Designing a minibinder against a DUF4123 domain-containing protein

The target is a DUF4123 domain-containing protein, or possibly one domain of it. Its binding site spans loops, strands and helices and includes many aromatic and aliphatic side chains.

Target sequence: MTTWMLLVHTDHLLPSLFRQMGRPDFVRLFDSTELMIYSQFSPLLVKDGDDGTLLQAIKEAPTHWPGLVIESEHSAEAVREHLRHLLIIRFKQTRKGMLHYWNPAVAECFFPACTDENLNLWLGPISRLNWHASRETGWQSLDSPHADTWLPSTSNHLLVLSAEQSLALDQYIANGQES

Starting minibinder, 67 residues: GKKYKKAIEMLKGLADFYNNEEAKEKLKEVEKIKDEEEAQKIAYKVVDKFFSKTFFYSSDNSKSFFQ

Folding the sequences together gives this model.
């Protein structure tokens, strides 16, 4: 089991990361994708160190490190490529969009709306996905029962939002953006 | 300059591919600005705002759930 962090871009992220780890093992998620022109705004995919110091720092100050905590038994390549696959999605049959799933606020409304039938498609190689939703709600997690049997898709087809996922995003945007 | 060209390309991507209305408006404004550094800063701010938001955008132009 390996732990990864997918961290939201902030002006302080890289300095904080180097201060915390010294020699962080990371990639920019947008690199090698159609979003690579936006690389400077990309979330960072960071491998946790063997001593768990980054994970501990995130637990102590989760609002300083907005993002996702990802647990997987699959390879770094499998995790990275799946996370890249989630960036552009299809909805309402003909539309494409960018899903900002690395942002905890989006994760909070989106991932719980996954049905049992679709969960394996969205979590893919991820055994457990964790995010800090808010100070009031705290840490949330979602377990995939099928991560150990998951296989990478040979299809380049975009993932499609379910009606339930679309509704959850609509309701969150209408209610959360007003507060 | 090279940074200016990249900034304009980023803004065009948001305007054209994601049909972002603010990017469309700011692209017109930025193209009239002679100072490349000023134009770059405006474009960067729009792109940064796009990736900082908590919702997704459509490549199709519609009154869907985008801002």
């Amino acid at each position: 089991m390996t732990t990864w962090m997918l961290l939201v871009h902030t002006d302080h992220l890289l300095p904080s990361l180097f201060r915390q780890m010294g020699r962080p093992d990371f990639v920019r998620l947008f690199d090698s994708t159609e979003l690579m022109i936006y690389s400077q705004f990309s979330p960072l995919l960071v491998k946790d160190g063997d001593d768990g110091t980054l994970l501990q720092a995130i637990k102590e100050a989760p609002t300083h490190w907005p993002g996702l905590v990802i647990e997987s038994e699959h390879s770094a390549e499998a995790v990275r490529e799946h996370l890249r696959h989630l960036l552009i999605i299809r909805f309402k049959q003909t539309r494409k969009g960018m899903l900002h799933y690395w942002n905890p606020a989006v994760a909070e409304c989106f991932f719980p709306a996954c049905t049992d039938e679709n969960l394996n498609l969205w979590l893919g190689p991820i055994s457990r996905l964790n995010w800090h939703a808010s100070r009031e709600t705290g840490w949330q997690s979602l377990d995939s029962p099928h991560a150990d049997t998951w296989l990478p898709s040979t299809s380049n087809h975009l993932l499609v939002l379910s009606a339930e996922q679309s509704l959850a995003l609509d309701q969150y945007i209408a209610n959360g953006q007003e507060s | 300059g090279k940074k200016y060209k990249k900034a304009i390309e980023m803004l065009k991507g948001l305007a054209d591919f994601y049909n972002n209305e603010e990017a469309k408006e700011k692209l017109k404004e930025v193209e009239k600005i002679k100072d490349e550094e000023e134009a770059q800063k405006i474009a960067y701010k729009v792109v940064d705002k796009f990736f900082s938001k908590t919702f997704f955008y459509s490549s199709d132009n519609s009154k869907s759930f985008f801002q």

All structures and outcomes here are computed predictions, and none has been checked by experiment. Each mutant is made from the current lead, the best design so far, and compared with it. Target residues are always identified as such; all others belong to the binder.

1. Does M10T undermine what the starting design does well against the target? Result: Yes, predicted binding is far worse. M10, in helix 1, lies against target I37, Y38 and F41, with a backbone hydrogen bond to that tyrosine. The mutant has no reliable bound arrangement, perhaps because short, polar threonine cannot cover this hydrophobic patch.

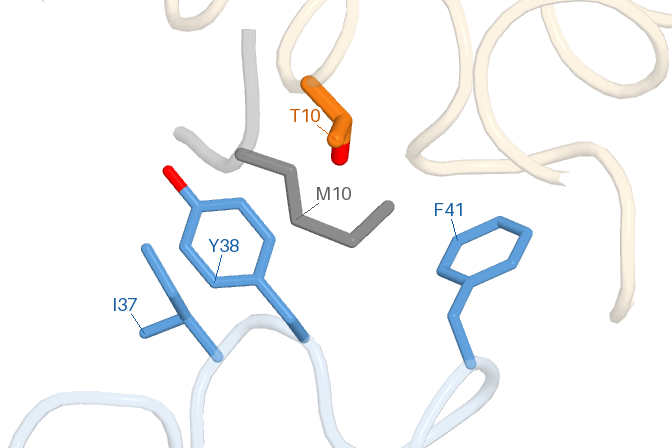
M10T near target I37, Y38 and F41, with the old side chain in gray, the new one in orange and target residues in blue. The close-ups each come from a single predicted structure, whose polar contacts are dashed; only those that persist from model to model count as bonds in the text.

2. If we swap in Y44E and F50Q, does the binder hold on any differently? Result: Not really; predicted binding is about the same, and neither is kept. In helix 3, E44 retains the tyrosine's contact with target F41 but not Q40. F50 rested on target M98, whereas Q50 only grazes target H100. The binder shifts, and a new hydrogen bond from T54 to target Y172 may offset the losses.

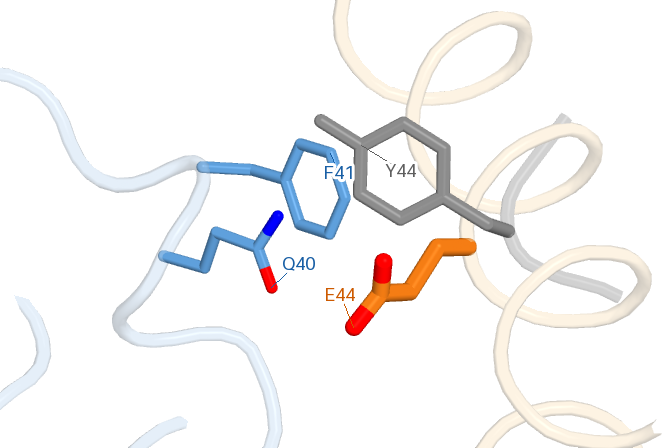
Y44E beside target Q40 and F41.

3. Does Y57A favour or disfavour binding? Result: It favours binding in the model, and the mutant becomes the current lead. Y57, in the binder's strand, only brushes target K96, G97 and M98. A57 forms a backbone-to-backbone hydrogen bond with target M98, while F55 gains one with target H100 and also meets target V106. Removing an underused ring probably lets the backbones approach and pair.

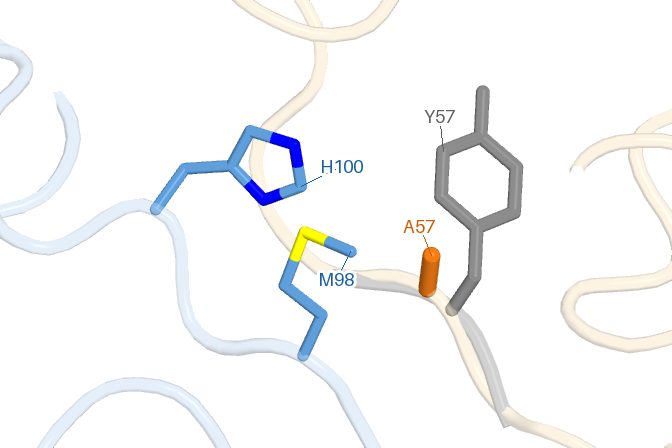
Y57A with target M98 and H100.

4. How would you characterise the impact of F51Y on the bound state? Result: The modelled complex is greatly destabilised. F51, in helix 3, nestles among target F30, Y38, F41, M98 and W102, and the mutant cannot be placed with confidence. This largely aromatic pocket may offer the added hydroxyl neither room nor a hydrogen-bond partner.

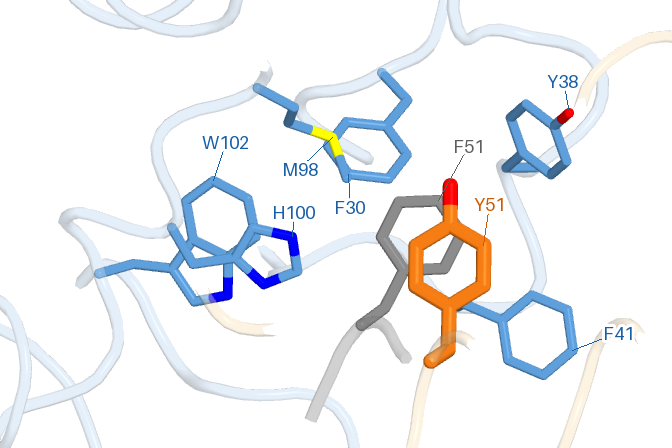
F51Y among target F30, Y38, F41, M98 and W102.

5. Does the M10R mutant hold the target more tightly? Result: Seemingly not; its predicted grip loosens. Arginine still touches target Y38 and hydrogen-bonds to target Q40 and the target I37 backbone, while K3 gains a salt bridge to target D11. However, position 10 leaves target F41, V47 leaves target Y38, and F51 leaves target W102. The polar gains apparently do not repay the lost packing.

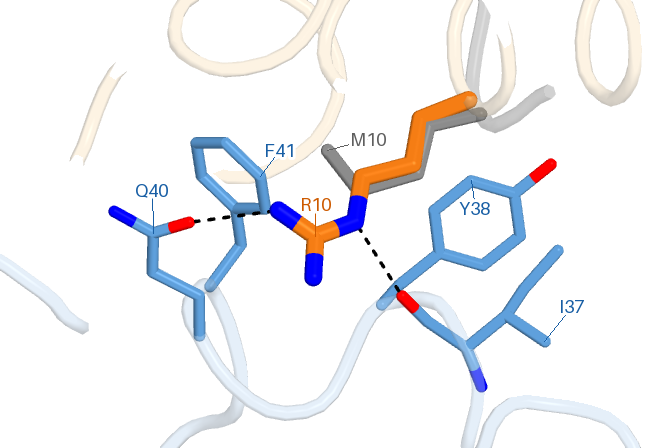
M10R with target I37, Y38, Q40 and F41.

6. Is F50T expected to increase affinity? Result: No; a decrease is expected. F50 lies against target M98 and H100, whereas threonine scarcely reaches the histidine. F51, T54 and S58 also lose contacts. Since glutamine was tolerated here alongside Y44E in an earlier lead, ring loss may not be the whole explanation; threonine's branched side chain may also suit the helix poorly.

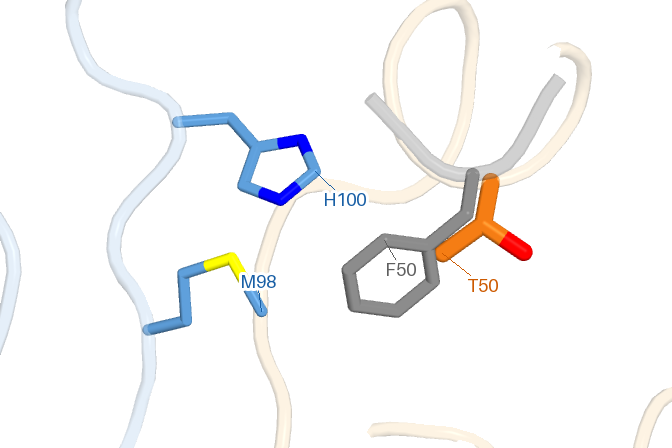
F50T beside target M98 and H100.

7. Do F51V and F55E together undermine the current lead? Result: Yes, predicted binding falls sharply, leaving no dependable bound structure. The pair removes both the ring in the aromatic pocket and the loop ring that meets target A105, V106 and Y172. A cavity and a charge beside nonpolar surface are both plausible costs, but their effects cannot be separated.

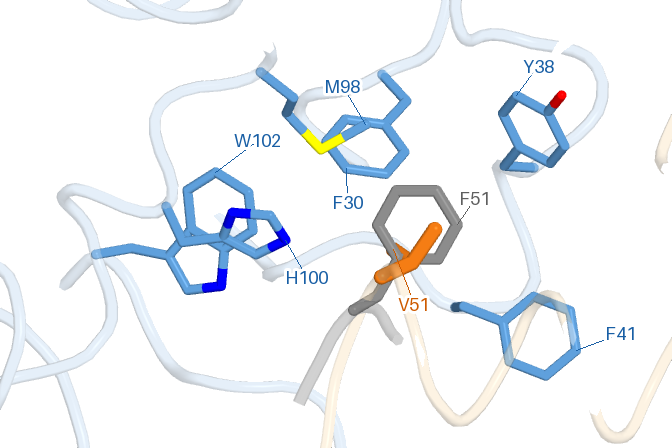
F51V among target F30, Y38, F41, M98 and W102.

8. If we swap in Q67E, does the binder's hold change? Result: Not really; the computed hold is similar, and the substitution is not kept. Terminal Q67 has a backbone hydrogen bond to target K92, which glutamate only skims. S59 loses its hydrogen bonds to target K96, while S64 bonds to target D170 and F65 meets target S166 and L169. The tail seems to trade comparable contacts.

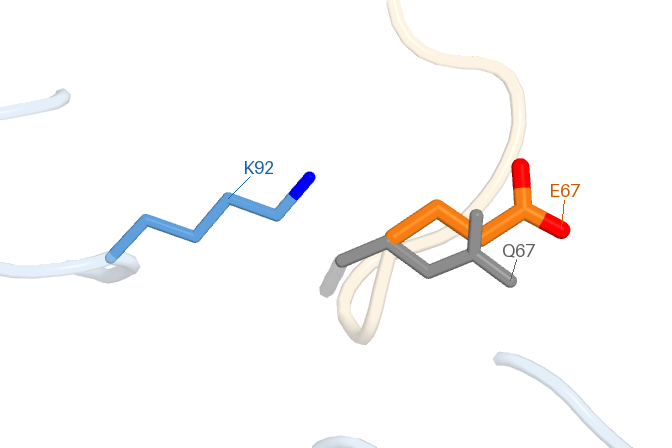
Q67E beside target K92.

9. What do M10E and F51Y together do to the bound state? Result: They strongly destabilise it in the prediction, and no credible placement emerges. Both add polarity where the current lead presses nonpolar side chains against target Y38 and F41. F51Y alone was already very damaging, so the cost of M10E remains unknown.

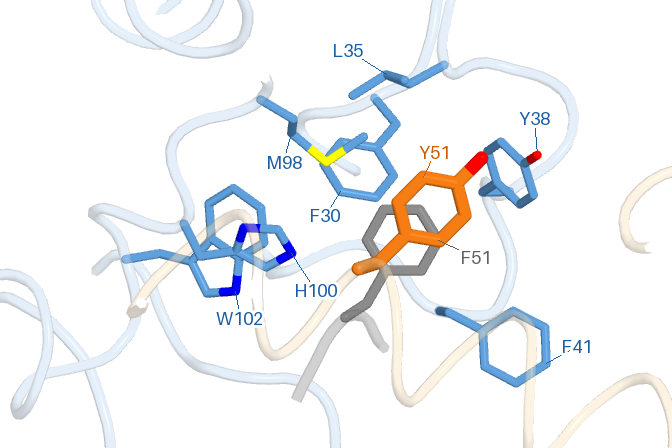
F51Y, with the mutant laid onto the earlier design's pose, among target F30, L35, Y38, F41, M98 and W102.

10. How would you characterise the impact of A57D with Q67E? Result: The modelled bound state is destabilised. D57 loses alanine's backbone pairing with target M98, and F55 loses its pairing with target H100. E67 exchanges the bond to target K92 for a glancing contact with target R95. Because Q67E alone changed little, the likelier cause is aspartate, which is charged and generally a poor strand former.

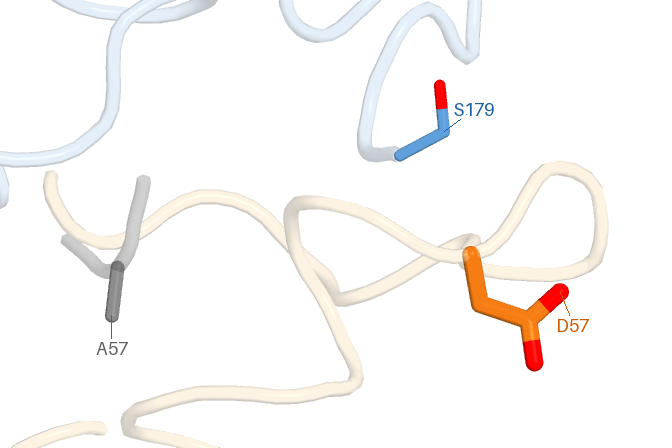
A57D, with the old binder laid onto the new pose and target S179 drawn.

11. Does the F56L mutant hold on more tightly? Result: Seemingly yes; predicted binding improves, and it becomes the current lead. In the strand, F56 contacts target I89, F91, G97, M98 and L99, of which leucine keeps I89, F91 and L99. The contacts alone do not explain the gain, though a smaller, more flexible hydrophobic group may fit with less strain.

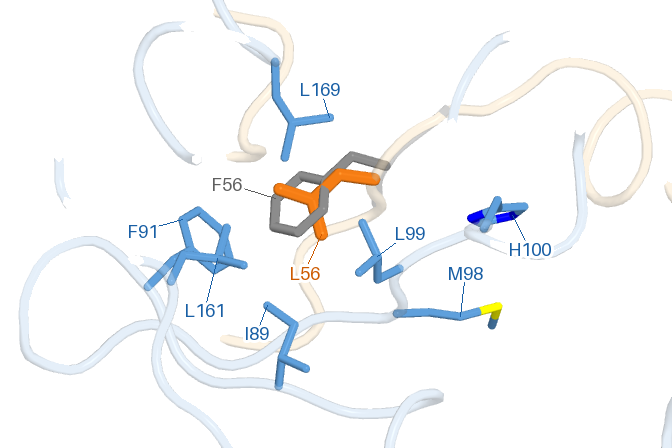
F56L with target I89, F91, M98 and L99.

12. Are K53M and F65V together expected to increase affinity? Result: No; a decrease is expected. Neither original residue has a lasting target contact in the current lead. M53, in helix 3, gains a backbone hydrogen bond to target H100, and V65 reaches target I173. Meanwhile, F50 and S52 lose backbone hydrogen bonds to target H100 and N103, respectively, and F55 leaves target A105. These losses may outweigh the gains, but neither substitution can be singled out.

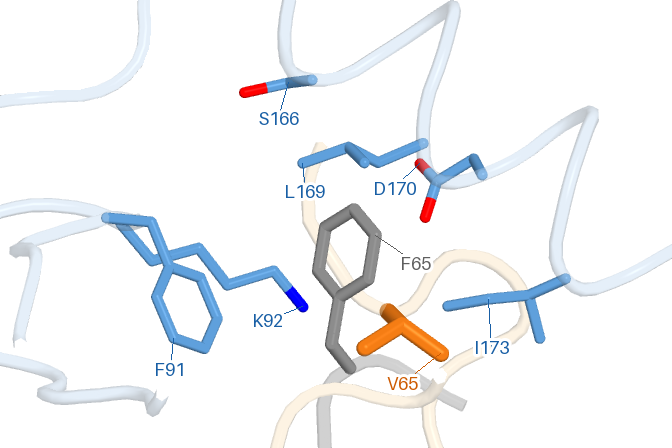
F65V near target F91, K92, L169 and I173.

13. Do F51V and K53N undermine what the current lead does well? Result: Yes, severely, according to the prediction. V51 still meets target F30, Y38 and F41 but no longer reaches target M98 or W102, and neighbouring F50 loses its packing. Backbone hydrogen bonds appear from V51 to target H100 and from the previously unengaged position 53 to target N103. An underfilled pocket would fit both F51V mutants, although neither isolates valine.

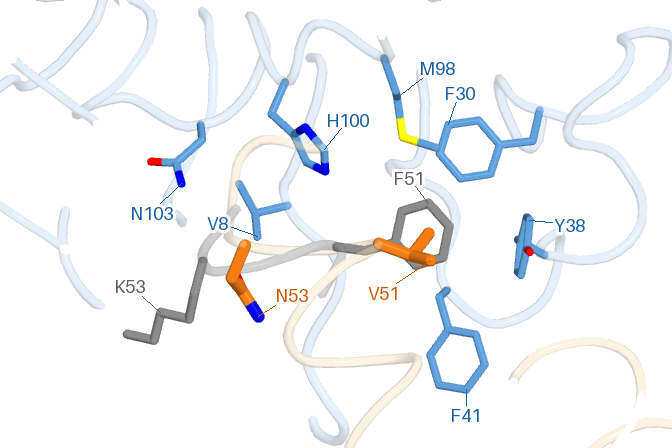
F51V and K53N with target F30, Y38, F41, M98, H100 and N103.

14. If we swap in L56Y, does the binder hold on differently? Result: Yes, its predicted hold weakens. Leucine sits against target I89, F91 and L99, whereas tyrosine only brushes target G97, M98 and I173. F55 also loses target A105. As with phenylalanine, a rigid ring may fit less comfortably than leucine, and the hydroxyl adds polarity.

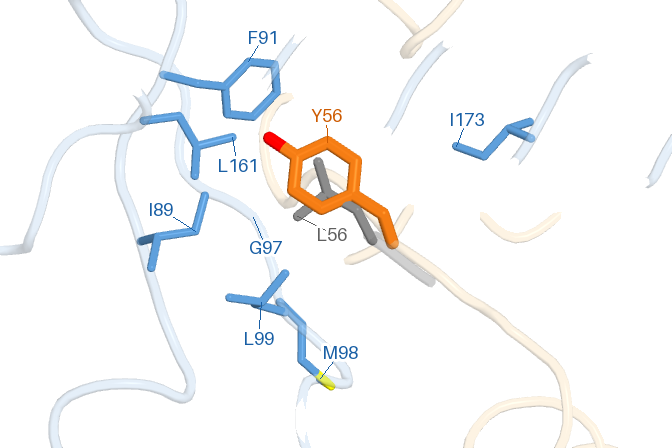
L56Y among target I89, F91, G97, M98, L99 and I173.

15. Does K53L with L56I favour or disfavour binding? Result: It strongly disfavours binding in the model. Position 53 has no persistent contact before or after. I56 loses target F91 and only skims target I89, L99 and nearby residues. Branching closer to the backbone may prevent isoleucine from seating as leucine does, though K53L could also contribute.

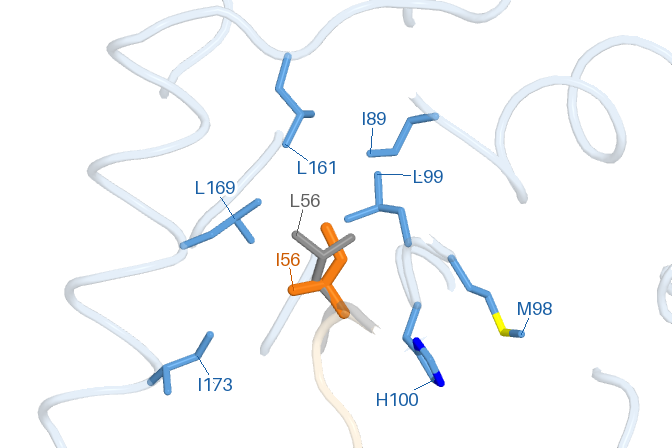
L56I with target I89, M98, L99, H100, L161 and L169.

16. What impact do F55I and S58E have on the bound state? Result: Its predicted stability is essentially unaltered, so the current lead stays. I55 preserves backbone pairing with target H100 and contacts with target V106, Y172 and I173, trading target A105 for E178. In the strand, E58 keeps serine's contact with target F91 and adds a salt bridge to target R95. Losses elsewhere, including F51 against target W102, may cancel that gain.

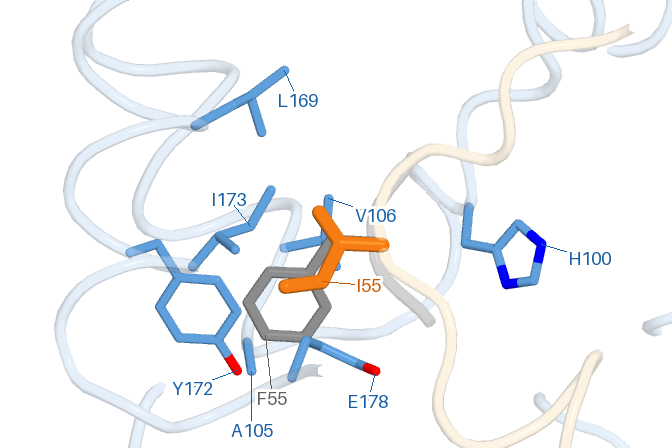
F55I near target H100, A105, V106, Y172, I173 and E178.

17. Does the mutant carrying S58E and F65L hold on more tightly? Result: Seemingly yes; its computed grip improves, and it becomes the current lead. E58 again pairs with positively charged target R95. Where F65 had no stable partner, L65 settles against target Y38, and F66 meets target M36, although L56 loses target L99. The salt bridge and the tail contacts may both help, but neither substitution is tested alone.

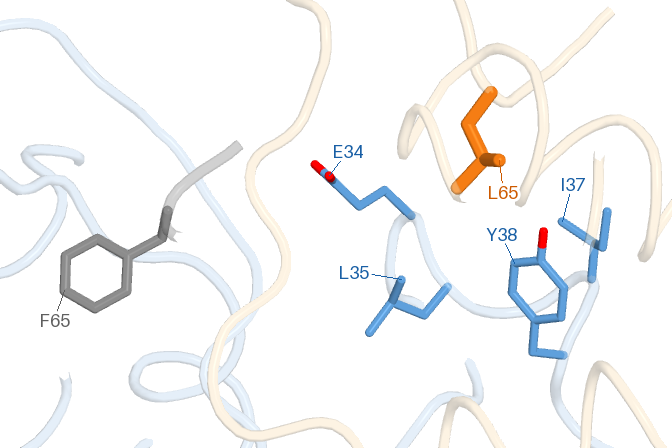
F65L, with the old binder laid onto the new pose, near target E34, L35, I37 and Y38.

18. Is M10R expected to increase the affinity of this current lead? Result: No; a large decrease is expected. M10 still covers target I37, Y38 and F41, and with arginine no trustworthy complex is found. Charge again seems ill-suited to this patch, though the contacts do not explain why the penalty exceeds that in mutant 5.

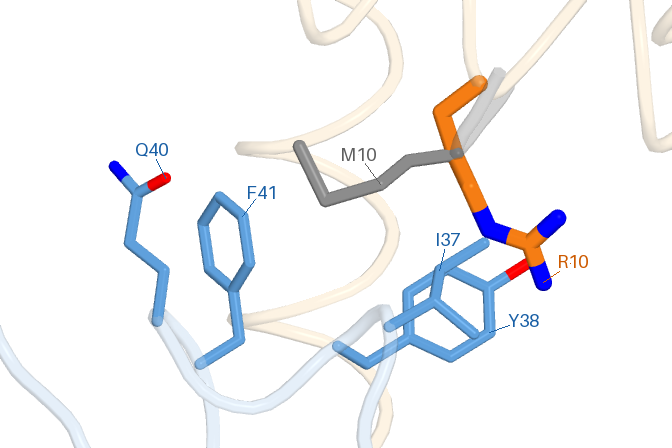
M10R, with the mutant laid onto the earlier design's pose, beside target I37, Y38, Q40 and F41.

The best design overall is mutant 17, which carries F56L, Y57A, S58E and F65L. It has a confidently modelled interface and is predicted to bind far better than the starting design.

Final sequence: GKKYKKAIEMLKGLADFYNNEEAKEKLKEVEKIKDEEEAQKIAYKVVDKFFSKTFLAESDNSKSLFQ

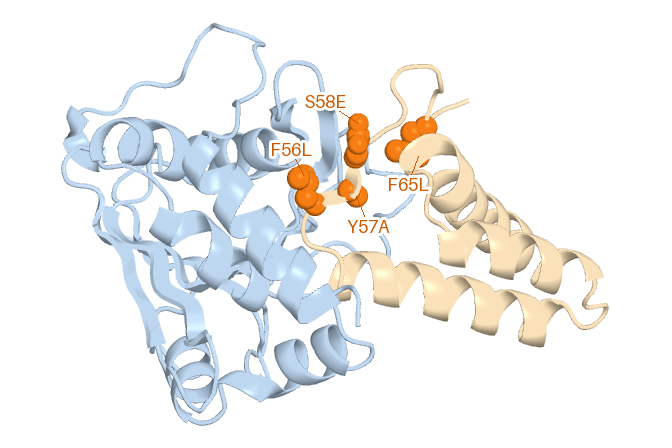
The whole final complex, with the target in pale blue, the binder in pale orange and the side chains that differ from the start as orange spheres.

What does this target want from a binder? The predictions favour hydrophobic anchors beside a closely paired strand. Methionine at binder position 10 covers target I37, Y38 and F41, while phenylalanine at 51 fills the aromatic pocket as far as target M98 and W102. In the strand, they favour leucine at 56, against target I89 and F91, and a small alanine at 57, paired with the backbone of target M98.

Around this core, F50 meets target M98 and H100, and position 55 appears to suit a hydrophobic side chain facing target V106, Y172 and I173. Glutamate at 58, near target R95, and leucine at 65, near target Y38, are favoured as a pair.

The predictions argue against polar or charged residues at 10, tyrosine at 51 or 56, and threonine at 50. Less directly, the double mutants warn against valine at 51, isoleucine at 56 and aspartate at 57. New polar contacts look most useful when the anchors and backbone pairing stay in place.